Substitutions in an antibody Fv directed at flagella cluster protein

This site on flagella cluster protein poses a problem of mixed chemistry. Arginines, lysines and histidines lie among acidic residues and a few hydrophobic side chains, so an antibody must accommodate both signs of charge while fitting loops, strands and a helix. All structures and outcomes here are computed, and none is measured.

Target sequence: METLGDGDGPIDVHDYRHGLKLLKETRETSHWANKRGYACPACGKPFEQLFISEKTDNTFTPSSVTPFCIRHEPDRILMFRH

Starting Fv: VH: QVQLQESGPGLVAPSQSLSITCTVSGFFLSSSIMNWVRQPPGKGLEWLGMIYSKDKKFYNSALKSRLSISKDNSKSQVFLKMNSLHTDDTARYYCARLVGVGFDYWGQGTTLTVSS VL: DIVLTQSPASLSASVGETVTITCRASGNIEDYLAWYQQKQGKSPQLLVYYADDLEDGVPSRFSGSGSGTQYSLKINSLQPEDFGSYYCQHAYTDVITFGGGTKLEIK

Numbering is sequential within each chain. Binder residues are labelled VH or VL, and their contact partners belong to the target.

Round 1. VH F28→Y alters a CDR-H1 ring that only grazes target R27 and E54. The substitution likely leaves binding neither tighter nor looser, and is not kept. Tyrosine is equally peripheral, suggesting that its hydroxyl finds little to do, while VL Y50 loses a hydrogen bond to the H18 backbone.

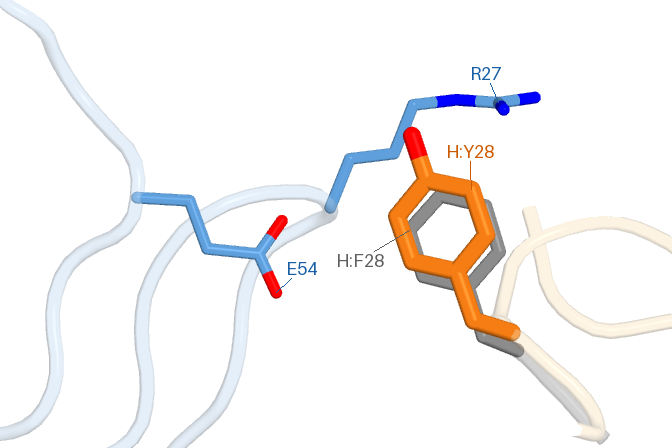
VH F28→Y beside target R27 and E54, with the old side chain gray, the new one orange and target residues blue. Throughout, dashed lines are the polar contacts of just the one model drawn; a bond that most other predictions lack is treated as absent in the text.

Round 2. VH K54→N + VH L98→E replaces a CDR-H2 lysine resting against target D12 and a CDR-H3 leucine packed against R17. With this pair, engagement will likely be severely impaired, and the working design stands. No reliable pose emerges. Losing either a positive charge near D12 or a nonpolar surface against R17 could be responsible.

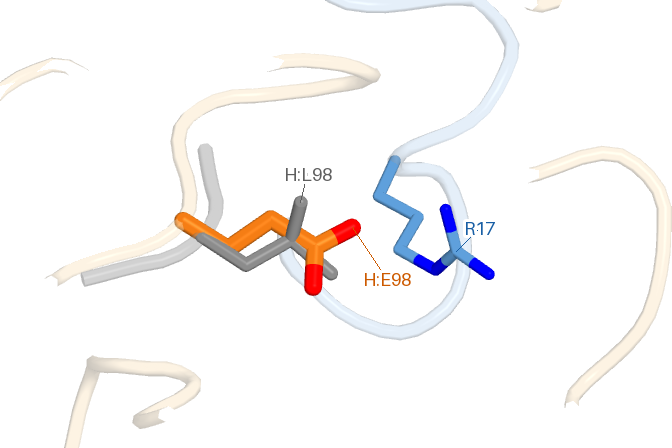
VH L98→E near target R17, with the variant superimposed on the earlier design's pose.

Round 3. VH I33→D puts an acid in place of a CDR-H1 isoleucine that packs against target H14. Modelled binding holds steady, and isoleucine stays. The aspartate contacts H14 and hydrogen-bonds to it, but the pose shifts. VH F28, M50 and Y52 gain packing while VH S31, Y52 and S53 lose hydrogen bonds, so gains and losses plausibly cancel.

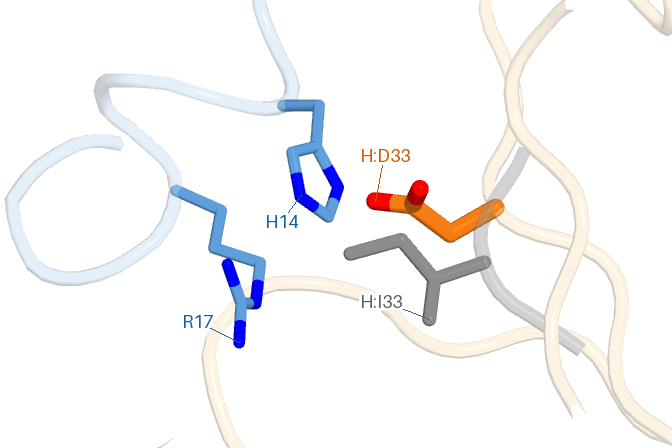
VH I33→D with target H14 and R17.

Round 4. VL D56→S changes a CDR-L2 residue that just brushes target L23. The variant likely ranks alongside the working design as a binder and is not adopted. Serine makes no persistent contact, consistent with a position at the margin of the interface.

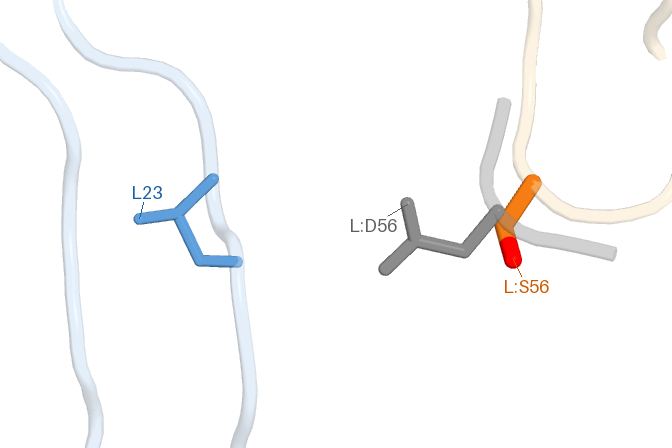
VL D56→S near target L23.

Round 5. VH G100→E adds a side chain to a CDR-H3 glycine whose backbone hydrogen-bonds to target R17. This likely makes a looser binder, so glycine remains. The glutamate keeps that bond, lies against K21, L22 and W32, and hydrogen-bonds to the L22 backbone. However, VH V99 loses W32, VL Y32 loses its packing on R36, and VL Y50 loses its bond to H18. A side chain here appears to disturb its neighbours' contacts.

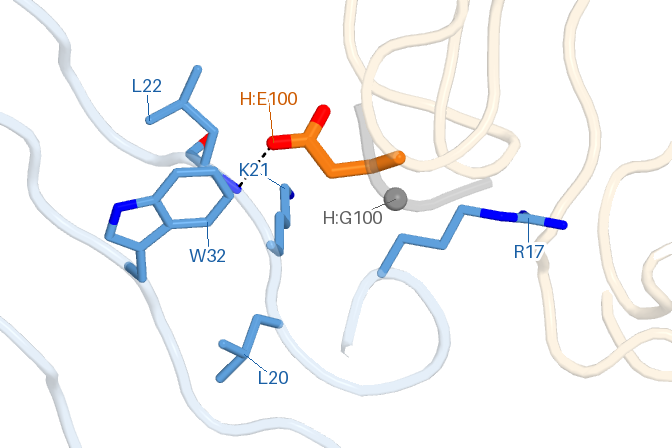
VH G100→E with target R17, K21, L22 and W32.

Round 6. VH I33→Y + VL Y50→L replaces the isoleucine against target H14 and a CDR-L2 tyrosine that packs on H18 and K35 and hydrogen-bonds to the H18 and G19 backbone. Engagement will likely be greatly impaired, and the pair is discarded. The complex cannot be modelled with confidence. Leucine lacks the bonding hydroxyl and a ring might crowd H14, but neither effect is isolated.

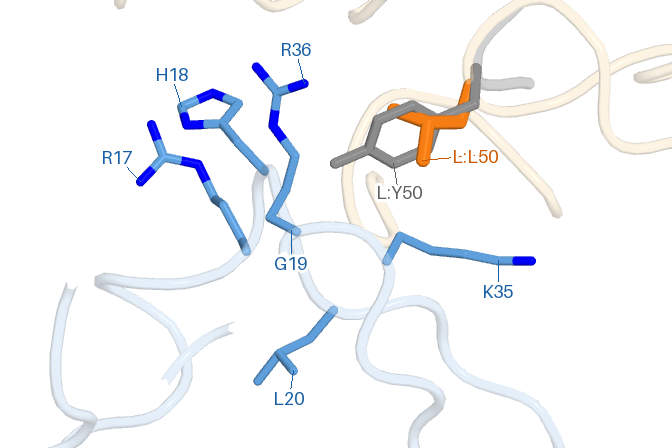
VL Y50→L with target H18, G19 and K35.

Round 7. VH S31→H + VL Y92→K changes CDR-H1 and CDR-L3 residues whose backbones hydrogen-bond to target H14 and H18, respectively. Predicted binding rises, and the variant becomes the working design. Both bonds persist, as backbone bonds can when side chains change. The contacts do not explain the gain, and neither substitution can be credited alone.

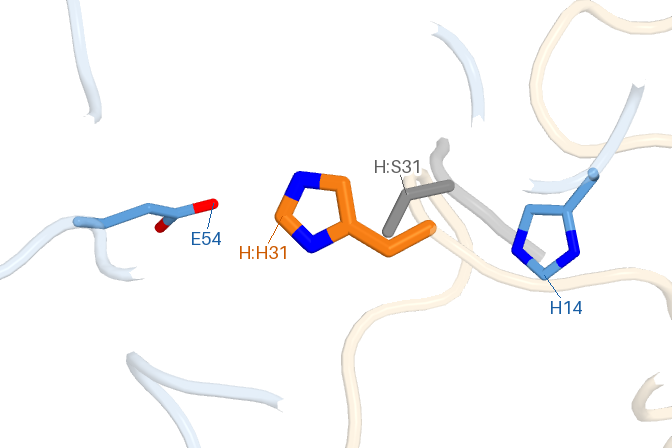
VH S31→H with target H14 and E54.

Round 8. VH G100→P places a ring at the glycine that bonds to target R17. The variant likely ranks far below the working design as a binder and is rejected. It yields no dependable pose. Proline restricts the backbone and lacks an amide hydrogen; taken with the glutamate result, this suggests a need for glycine's small size or conformational freedom.

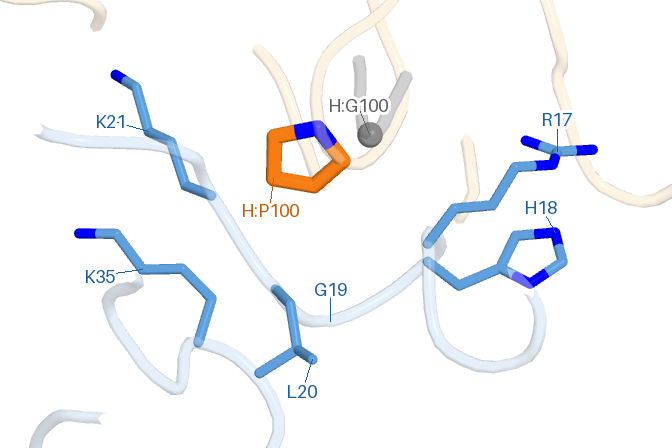
VH G100→P with target R17, H18, G19 and K21.

Round 9. VH L98→G removes the side chain packed against target R17. This likely makes a much looser binder, and leucine is retained. No pose can be assigned reliably. Leucine probably supplies a nonpolar surface for the arginine to lie against, and may also steady CDR-H3.

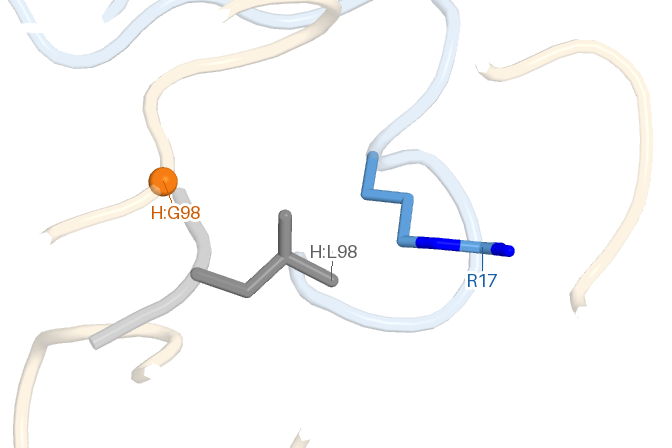
VH L98→G beside target R17.

Round 10. VH R97→Y replaces the CDR-H3 arginine that forms a salt bridge with target E25. Engagement will likely be impaired, so arginine stays. Tyrosine hydrogen-bonds to E25 and packs against L22, but these neutral contacts apparently fall short of the charge pair. The positive charge may matter especially because the acidic VH D104 also lies close to E25.

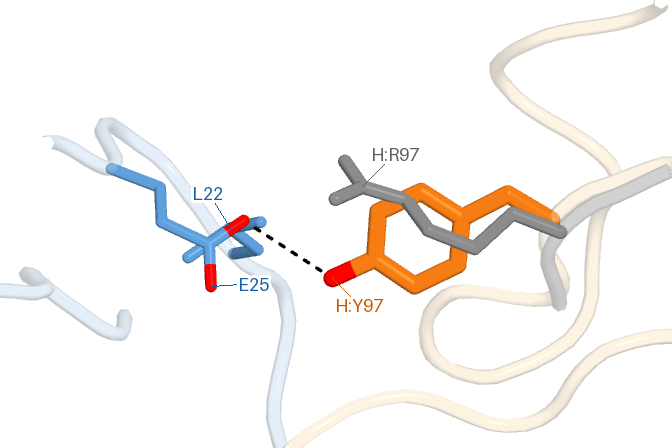
VH R97→Y with target L22 and E25.

Round 11. VL Y32→L alters a CDR-L1 tyrosine that packs against target H18 and R36 and hydrogen-bonds to R36. Binding rises in the model, and leucine enters the working design. It retains only the H18 packing, and VH V101 loses its own contact with H18. A compact aliphatic group may fit better here, although the contacts alone do not account for the improvement.

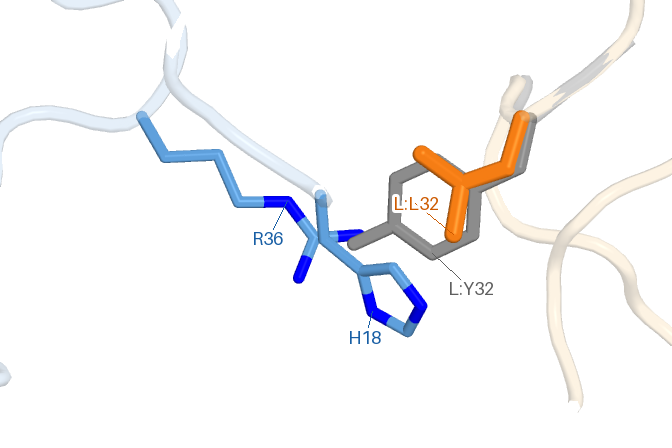
VL Y32→L with target H18 and R36.

Round 12. VH L98→W + VH G100→V enlarges two CDR-H3 residues that engage target R17, through packing and a backbone bond respectively. The variant likely ranks far below the working design as a binder and is set aside. Tryptophan packs against R17 and bonds to its backbone, while valine meets K21 and loses the R17 bond. The pose shifts: VH F28 gains contacts with E25 and T26, but VH R97 loses its salt bridge and VH V99 leaves L22 and W32. Added bulk at either position, or both, probably displaces the loop.

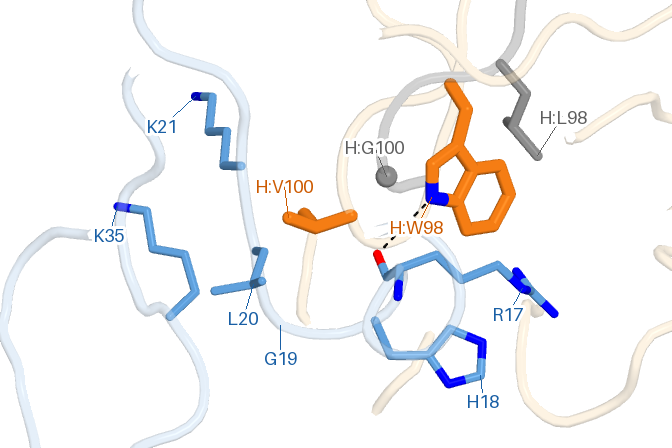
VH L98→W + VH G100→V with target R17, H18 and K21.

Round 13. VH S32→H lengthens a CDR-H1 residue that has only marginal contact with target H14. This likely makes a tighter binder and is carried forward. Histidine hydrogen-bonds to E25, plausibly because it reaches a carboxylate too distant for serine, giving that acid a partner in addition to VH R97.

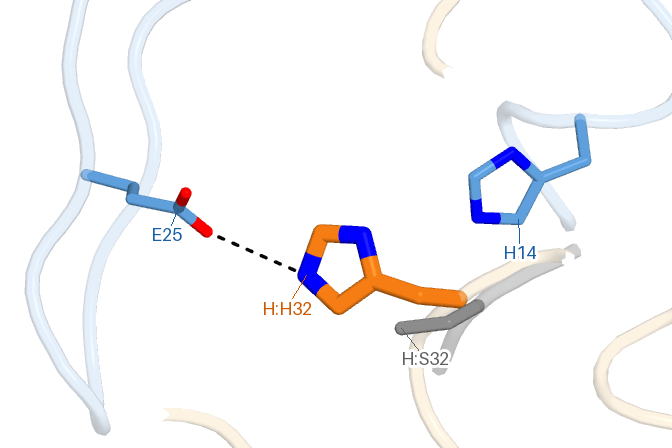
VH S32→H with target H14 and E25.

Round 14. VH L98→D exchanges the leucine against target R17 for a short acid. Engagement will likely be strongly impaired, and the working design is unchanged. Despite its opposite charge, aspartate scarcely reaches R17. VH F28 gains contacts with E25 and T26, while the VH R97 salt bridge, VH V99 packing on L22 and a hydrogen bond from VH H31 to E54 are lost. Together, the variants at this position suggest that leucine's shape and nonpolar character hold the loop in place.

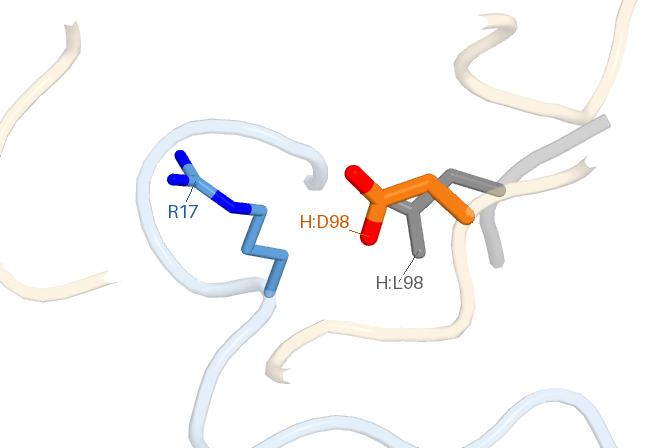
VH L98→D beside target R17.

Round 15. VH S53→E changes a CDR-H2 serine that, in the working design, only lightly contacts target D12 and H14. Predicted binding drops sharply, and serine is kept. Glutamate packs against H14 but brings its charge close to D12, making repulsion the likely cause. VL D53 also loses its packing on K21.

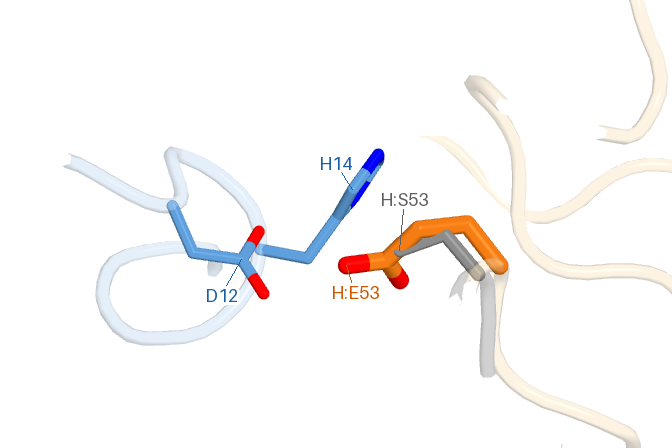
VH S53→E with target D12 and H14.

The best design overall carries VH S31→H + VH S32→H + VL Y32→L + VL Y92→K. It is predicted to bind far better than the starting Fv, and its interface is modelled with confidence.

Final Fv: VH: QVQLQESGPGLVAPSQSLSITCTVSGFFLSHHIMNWVRQPPGKGLEWLGMIYSKDKKFYNSALKSRLSISKDNSKSQVFLKMNSLHTDDTARYYCARLVGVGFDYWGQGTTLTVSS VL: DIVLTQSPASLSASVGETVTITCRASGNIEDLLAWYQQKQGKSPQLLVYYADDLEDGVPSRFSGSGSGTQYSLKINSLQPEDFGSYYCQHAKTDVITFGGGTKLEIK

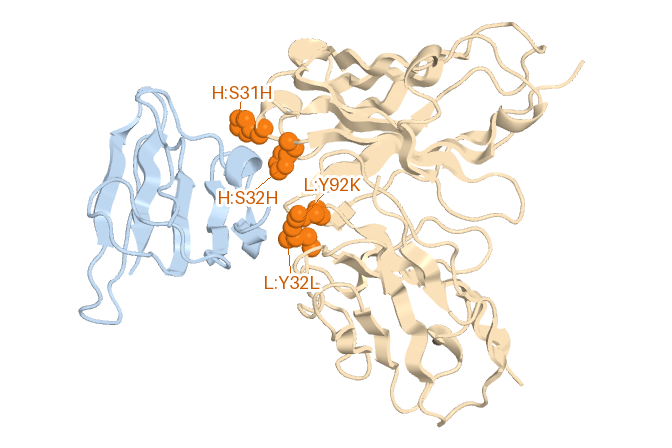
The final complex, with the target pale blue, the binder pale orange and side chains that differ from the start as orange spheres.

The predictions favor an interface built around target R17, H18 and E25. R17 takes leucine packing from VH L98, a backbone bond from glycine at VH 100, a hydrogen bond from VH Y52 and a salt bridge from VL D94. H18 takes backbone bonds from CDR-L3 and prefers leucine to tyrosine at VL 32. E25 is best served by arginine at VH 97 and histidine at VH 32. Around these, the modelled interface uses VH V99 against L22 and W32, VL Y50 against K21 and K35, and acids at VL 53 and VL 30 to pair with those lysines and R36, respectively, although none of these is tested alone.

The predictions disfavor replacing VH L98 or VH G100, removing the positive charge at VH 97, and placing an acid at VH 53 beside target D12. Additional contacts appear to help little when they displace those the loops already make.